Student: The target is the S1 RNA-binding domain-containing protein from Spiroplasma: MIKNNDNSVDGNTTDNSMTDVIEENNTKPVSFSVNQEIEVTPTGFKEYGVFCDCGNGYTGLVHISRITTKFVKNVSEYFTIGKPFTAKVIEVHEKTKKLSLSTKEFDLESNNSQN

The starting antibody Fv, numbered sequentially along each chain, is: VH: EVQLVQSGAEVKKPGASVKVSCKASGYTFTDDLLYWVRQAPGQGLEWIGEIDPELELTNFNEKFKSRATLTVDTSTSTAYLELSSLRSEDTAVYYCARIWGEHYWGQGTLVTVSS VL: DIQMTQSPSSLSASVGDRVTITCKASQNIYNRLAWFQQKPGKAPKGLIRSASDLESGVPSRFSGSGSGTDFTLTISSLQPEDFATYYCQQYLTESITFGQGTKVEIK

A model of the two together, with the target as the first chain:
């Protein structure tokens, strides 16, 4: 575990340095932007898409129509709960902390394509 | 026995807003998308928008995006459509529906906009 | 948007007739096609999903076929309760769209 010696080393005050560093390190940007590529983690499947943890209290959905340019029969053929993947932000709902996501741009392969 | 029970008929003047409710029962409210569709007298079906009740993610027909708001109250298993800046062309029966999977439709809510 | 075109716009038929309604999509929608029935003053009622899968409680005289862009709803032996308007609807994309409807009338 690297204790980043913290930017406060030069000013070397502990008044709020650990708190500031912890807050900054533990706080991702509040806002996301349309077209941003982010890493998200699947948390659940629905017939119409995959629910994802996007960090910073945001939850996202990749709709089944946005998974790939191919026909998707089952969402679970493309994602594994707990395994991160990269998605593009299509829409940001800041008040509710929700994202509409797409993986259409990333040429995904079905988990079943190996067999 | 899935049921979608909507609020009663409304009569509004041009420029007003209307809020239609849709109370769901017989399934886990957050499991499926909820759609809003309208039908003007003697006309076909027109999609307004959809909401994911778990994430509260919305998607709208561009025609309505500036005037329509979709919300849910998961504690009462109720969805709401609010349509603002009403015009006489907005006179229609408004339906909530589950369409993904087996289809279930609310009974419809007549909204009449007249001067 | 994906345009859905039904044919015919209306038809007249007798009890016992075989009725065929077609629906054409402006692009490939695979099997993401549903059929609905609507009687005057009533909410739509689902008949078929995934182009050919009969919904629960729907009589077996109803059937759906097709994939890609061309789809068909067939009623093998028309019954008095089948006089209604029928709609096709695509759900390939988030922006769902409906056909304009086909009215089936008693001859």
């Amino acid at each position: 575990m690297i204790k980043n010696n913290d930017n406060s080393v030069d000013g070397n005050t502990t008044d709020n340095s650990m708190t500031d560093v912890i807050e900054e390190n533990n706080t991702k940007p509040v806002s996301f932007s349309v077209n941003q590529e982010i890493e998200v983690t699947p948390t659940g499947f629905k017939e119409y898409g995959v629910f994802c943890d996007c960090g910073n209290g945001y939850t996202g959905l990749v709709h089944i129509s946005r998974i790939t340019t191919k026909f998707v029969k089952n969402v679970s053929e493309y994602f594994t709960i707990g395994k991160p993947f990269t998605a593009k932000v299509i829409e940001v709902h800041e008040k509710t902390k929700k994202l509409s996501l797409s993986t259409k741009e990333f040429d995904l392969e079905s988990n079943n394509s190996q067999n | 026995e899935v049921q979608l029970v909507q609020s009663g008929a409304e009569v509004k003047k041009p420029g007003a807003s209307v809020k239609v409710s849709c109370k769901a029962s017989g399934y886990t409210f957050t499991d499926d998308l909820l759609y809003w569709v309208r039908q003007a007298p003697g006309q076909g079906l027109e999609w307004i928008g959809e909401i994911d009740p778990e994430l509260e993610l919305t998607n709208f027909n561009e025609k309505f995006k500036s005037r329509a708001t979709l919300t849910v109250d998961t504690s009462t298993s109720t969805a709401y459509l609010e349509l603002s800046s009403l015009r006489s062309e907005d006179t229609a029966v408004y339906y909530c529906a589950r369409i993904w999977g087996e289809h279930y439709w609310g009974q419809g809510t007549l909204v009449t906009v007249s001067s | 948007d994906i345009q859905m075109t039904q044919s015919p716009s209306s038809l007249s038929a007798s009890v016992g007739d075989r009725v065929t309604i077609t629906c054409k999509a402006s692009q490939n929608i695979y099997n993401r096609l549903a059929w609905f029935q609507q009687k005057p003053g009533k909410a739509p009622k689902g008949l078929i999903r995934s182009a050919s899968d009969l919904e629960s409680g729907v009589p077996s005289r109803f059937s759906g076929s097709g994939s890609g862009t061309d789809f068909t709803l067939t009623i093998s032996s028309l019954q008095p309760e089948d006089f209604a308007t029928y709609y096709c609807q695509q759900y390939l994309t988030e922006s769902i769209t409906f056909g304009q409807g086909t009215k089936v009338e008693i001859k």

Tutor: The structures and binding effects here may be plausible, but all are computed, not measured.

Student: What does heavy-chain H103R with light-chain L92Y do?

Tutor: This mutant is predicted to bind better and becomes the reference. The contacts don't explain why: heavy-chain 103 has no lasting hold on the target either way, and light-chain Tyr92 only grazes target Ser65, as the leucine does.

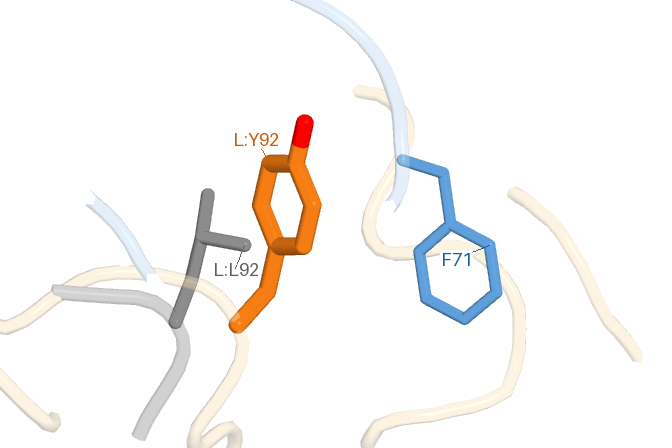
Light-chain L92Y and target Phe71, with the old side chain gray, the new one orange and target residues blue. The close-ups each come from a single predicted structure, whose polar contacts are dashed; the discussion ignores those that don't recur across predictions.

Student: And light-chain E94Y?

Tutor: Predicted binding is about the same, so the reference stays. In CDR-L3, tyrosine keeps the glutamate's packing against target His63 and Arg66 but loses its salt bridge to Arg66. That charge pair seems dispensable.

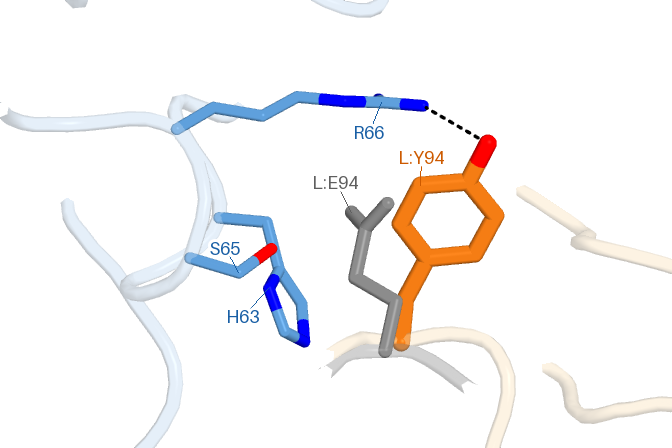
Light-chain E94Y with target His63, Ser65 and Arg66.

Student: What about heavy-chain L55N/L57S?

Tutor: It is predicted to bind worse. In CDR-H2, Leu55 covers target Phe51, Thr59, Gly60, Leu61 and Lys98, while Leu57 covers Leu61, His93, Lys98 and Leu99. Asn55 keeps only Phe51 and Lys98, and Ser57 just brushes Lys98. These polar replacements probably bury less hydrophobic surface, though their effects can't be separated.

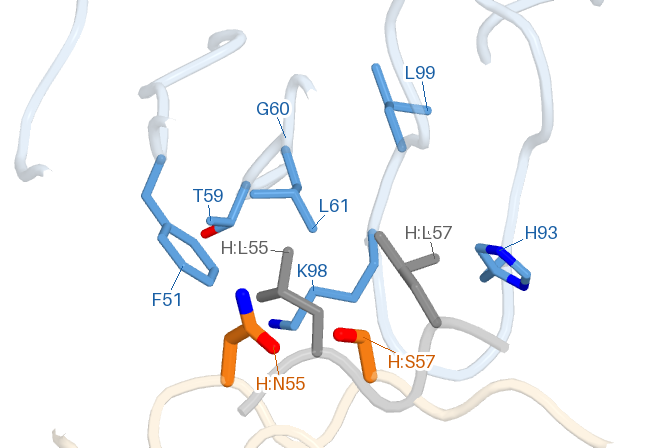
Heavy-chain L55N/L57S with target Phe51, Leu61, His93, Lys98 and Leu99.

Student: How does heavy-chain T30N/D31Q fare?

Tutor: Predicted binding is essentially unchanged, and neither mutation is kept. In CDR-H1, position 30 hydrogen-bonds to target Lys46 through the backbone, which survives the swap. Position 31 only skims target Lys46 and Tyr48, before and after.

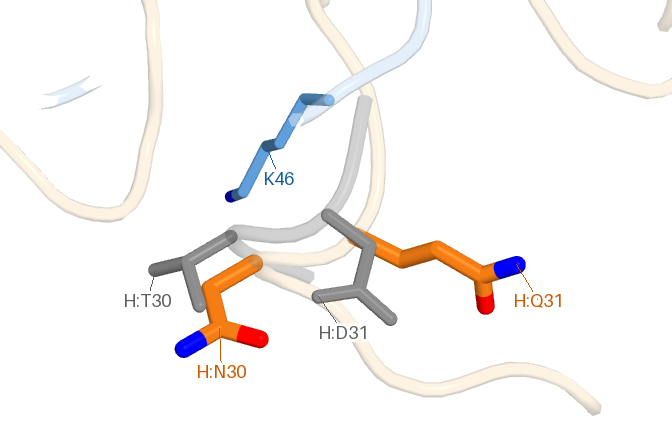
Heavy-chain T30N/D31Q with target Lys46.

Student: And heavy-chain L57R with light-chain Y30I?

Tutor: This pair is predicted to bind far worse, with no reliable pose to inspect. Arginine brings charge to heavy-chain Leu57's spot beside target Leu61, Leu99 and Lys98, while isoleucine removes the CDR-L1 ring that rests on target Phe71. Either could be responsible.

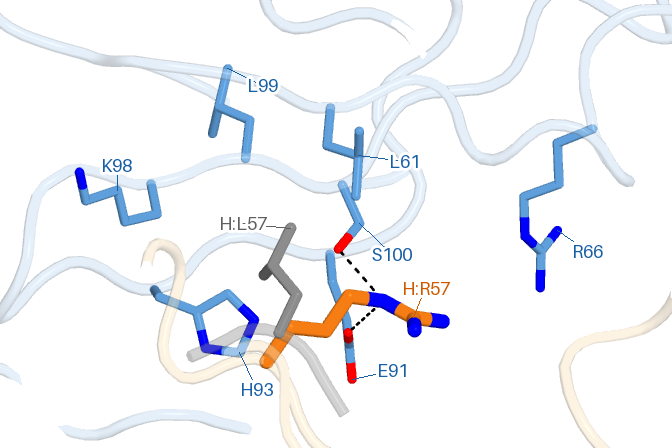
Heavy-chain L57R with target Leu61, His93, Lys98 and Leu99.

Student: What happens with light-chain Y30R/R32M?

Tutor: Predicted binding is far weaker, and the pose is uncertain. In the reference, both residues lie against target Phe71, and Arg32 also hydrogen-bonds to the backbone of target Val72. Methionine's side chain can't donate that bond, and losing the tyrosine ring may matter too.

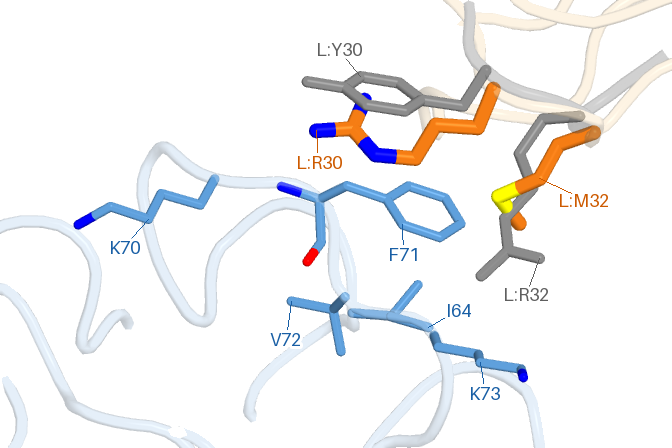
Light-chain Y30R/R32M, laid onto the reference pose, with target Phe71 and Val72.

Student: What of heavy-chain T58Y with light-chain R49G?

Tutor: There is no real change in predicted binding, so the reference stands. Heavy-chain 58 goes from grazing target Glu91 to packing against target His93, while the light-chain framework loses Arg49's salt bridge to target Glu47. The two may cancel, or both may matter little.

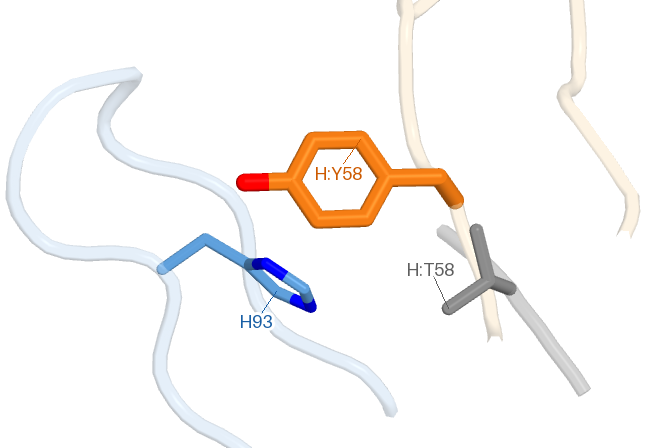
Heavy-chain T58Y with target His93.

Student: And heavy-chain D52E?

Tutor: It is predicted to bind better and is carried forward. Glutamate keeps the aspartate's hydrogen bond from CDR-H2 to target Tyr48 and adds packing against Tyr48, Phe51 and Leu61. The extra methylene plausibly fills space against these hydrophobic side chains while preserving the polar contact.

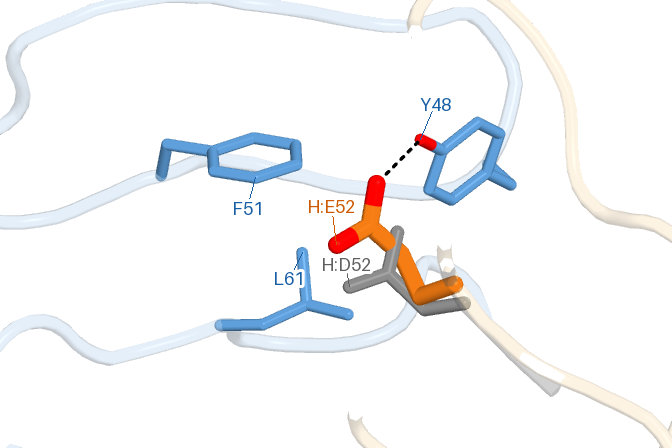
Heavy-chain D52E with target Tyr48, Phe51 and Leu61.

Student: How about light-chain D53T/E94I?

Tutor: Predicted binding is stronger, and both mutations join the reference. Position 53, in CDR-L2, makes no stable contact as either residue. Ile94 trades the salt bridge with target Arg66 for packing against it and still touches target His63. Isoleucine may suit that surface, but tyrosine makes similar contacts without a gain, and Thr53 could contribute indirectly.

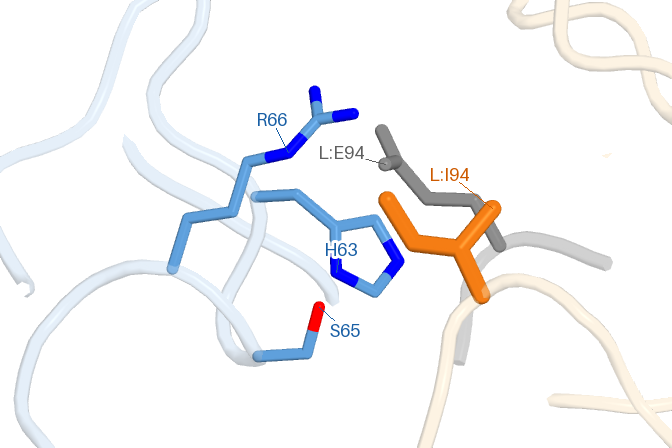
Light-chain E94I with target His63, Ser65 and Arg66.

Student: What does heavy-chain L33Y/E50R do?

Tutor: The mutant is predicted to bind far worse and has no dependable pose. In the reference, Leu33 of CDR-H1 sits against target Tyr48, and Glu50 of CDR-H2 lightly touches target His63. Both replacements are larger and one reverses a charge, so crowding or electrostatics could be the cause.

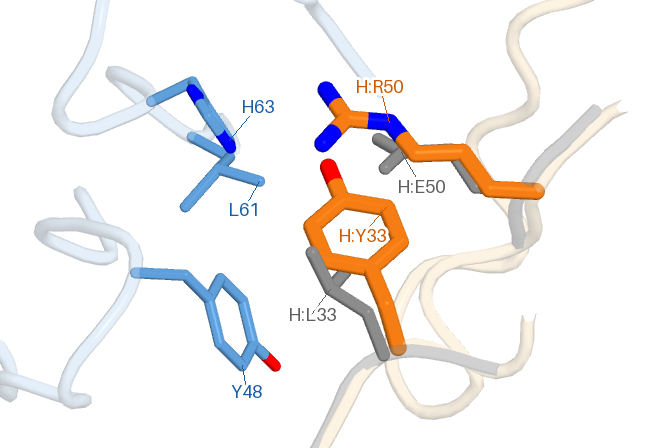
Heavy-chain L33Y/E50R with target Tyr48, Leu61 and His63.

Student: And heavy-chain D31Y/L55R?

Tutor: Predicted binding is much weaker, again without a trustworthy pose. Asp31 has only slight contact with target Lys46 and Tyr48, whereas Leu55 nestles among target Phe51, Thr59, Gly60 and Lys98. Arginine there would put positive charge near a lysine and an aromatic ring. That is a likely suspect, but the bulky Tyr31 can't be excluded.

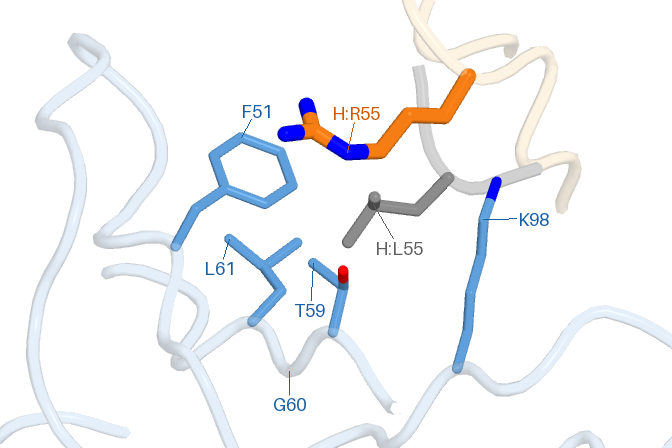
Heavy-chain L55R with target Phe51, Thr59, Gly60, Leu61 and Lys98.

Student: What about heavy-chain W100K?

Tutor: It is predicted to bind far worse. Trp100, in CDR-H3, spans target Glu47, Tyr48 and Ile64, but lysine keeps only Glu47. Elsewhere, heavy-chain Thr30, Asp31 and Glu50 gain polar contacts with target Tyr48, Lys46 and His63, respectively. These apparently can't make up for the broad indole ring.

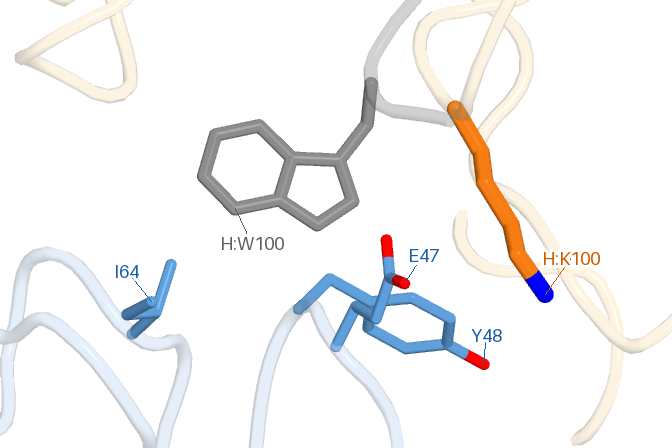
Heavy-chain W100K with target Glu47, Tyr48 and Ile64.

Student: And heavy-chain W100V?

Tutor: Predicted binding is weaker, though less drastically than with lysine. Valine scarcely reaches target Glu47 and Tyr48 and loses Ile64. The heavy-chain Asp31 and Glu50 contacts appear again, and light-chain Ile94 picks up target Ser65. Hydrophobicity alone seems insufficient at heavy-chain 100, which probably needs size too.

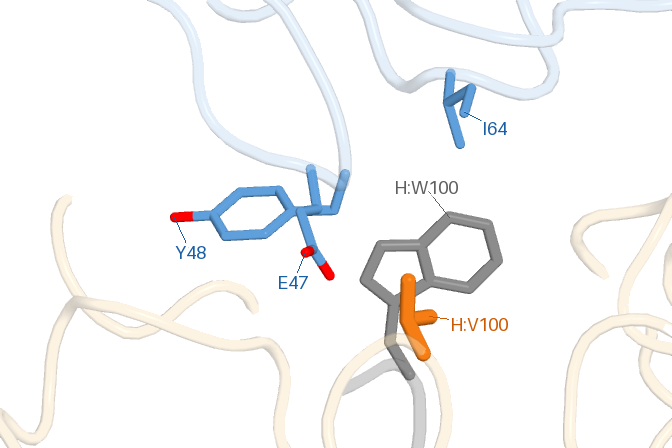
Heavy-chain W100V with target Glu47, Tyr48 and Ile64.

Student: How does heavy-chain D32I/G101R fare?

Tutor: This one is predicted to bind much worse. Position 32 grazes target Tyr48 either way. Where Gly101 hardly meets target Glu47, arginine packs against it and forms a salt bridge. Heavy-chain Glu52 also gains a salt bridge to target Lys46, while heavy-chain Leu55 loses target Gly60. These contacts don't explain so large a drop, and either mutation might strain its loop.

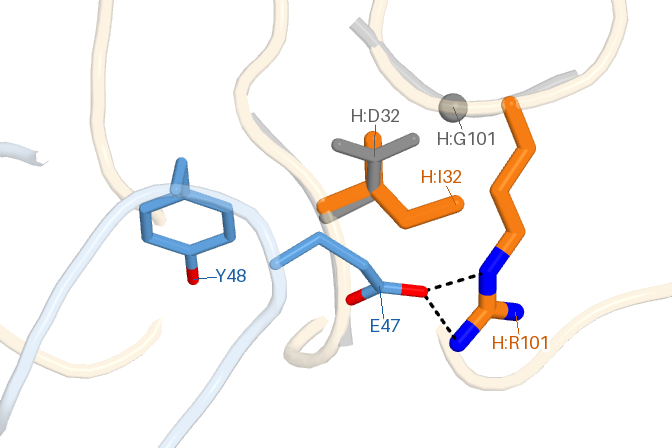
Heavy-chain D32I/G101R with target Glu47 and Tyr48.

Student: And heavy-chain L33G?

Tutor: Predicted binding is far weaker. Glycine gives up the leucine's packing on target Tyr48, and heavy-chain Leu57 loses target Leu99. Heavy-chain Asp31 gains a salt bridge to target Lys46, and light-chain Asn31 reaches target Phe71, but these don't compensate. Removing the side chain probably leaves a gap and may loosen the loop.

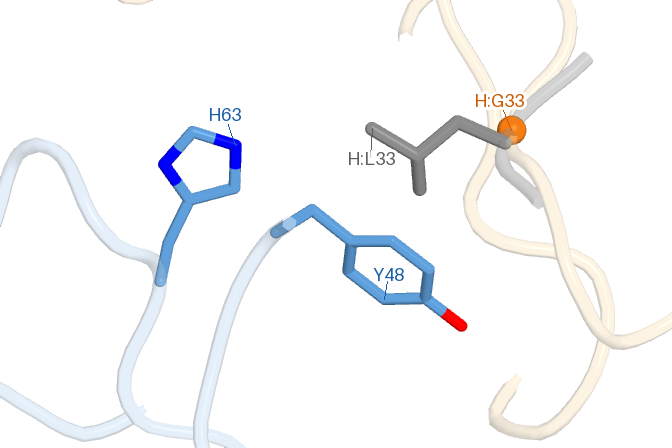
Heavy-chain L33G with target Tyr48 and His63.

Student: What happens with light-chain R32D?

Tutor: It is predicted to bind far worse. Aspartate only brushes target Phe71 and loses the hydrogen bond to the backbone of target Val72, while heavy-chain Leu55 slips off target Gly60. Arginine's reach and hydrogen-bond donors seem important, which also fits the earlier mutant containing methionine here.

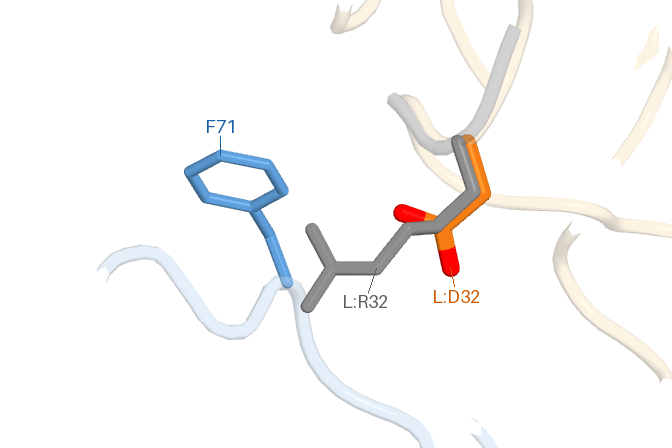
Light-chain R32D with target Phe71, the reference laid onto the mutant's pose.

Student: Which design is best overall?

Tutor: The one carrying heavy-chain D52E/H103R and light-chain D53T/L92Y/E94I. It is predicted to bind far better than the starting antibody, with a confidently modelled interface: VH: EVQLVQSGAEVKKPGASVKVSCKASGYTFTDDLLYWVRQAPGQGLEWIGEIEPELELTNFNEKFKSRATLTVDTSTSTAYLELSSLRSEDTAVYYCARIWGERYWGQGTLVTVSS VL: DIQMTQSPSSLSASVGDRVTITCKASQNIYNRLAWFQQKPGKAPKGLIRSASTLESGVPSRFSGSGSGTDFTLTISSLQPEDFATYYCQQYYTISITFGQGTKVEIK

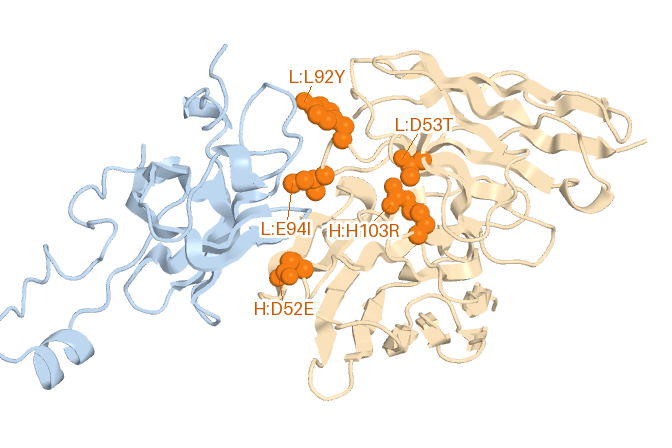
The whole final complex, with the target pale blue, the binder pale orange and side chains that differ from the start as orange spheres.

Student: So what does this target want from a binder?

Tutor: The predictions favor close packing around target Tyr48, using heavy-chain Trp100 as a large aromatic, Leu33 as a medium aliphatic and Glu52 as a long hydrogen-bond acceptor. They also favor heavy-chain leucines at 55 and 57 over target Phe51, Leu61 and Leu99, though these are only changed alongside other mutations. Heavy-chain Thr30 and Glu54 contact target Lys46, but Glu54's importance is untested.

On the light chain, they favor Arg32 against target Phe71 and the Val72 backbone, probably helped by the ring of Tyr30. Light-chain 94 needs no charge, and isoleucine fits against target His63 and Arg66.

They disfavor shrinking heavy-chain 33 or 100, making the CDR-H2 leucines polar or charged, and making light-chain 32 short and acidic. Added salt bridges do not rescue predicted binding when that packing is lost.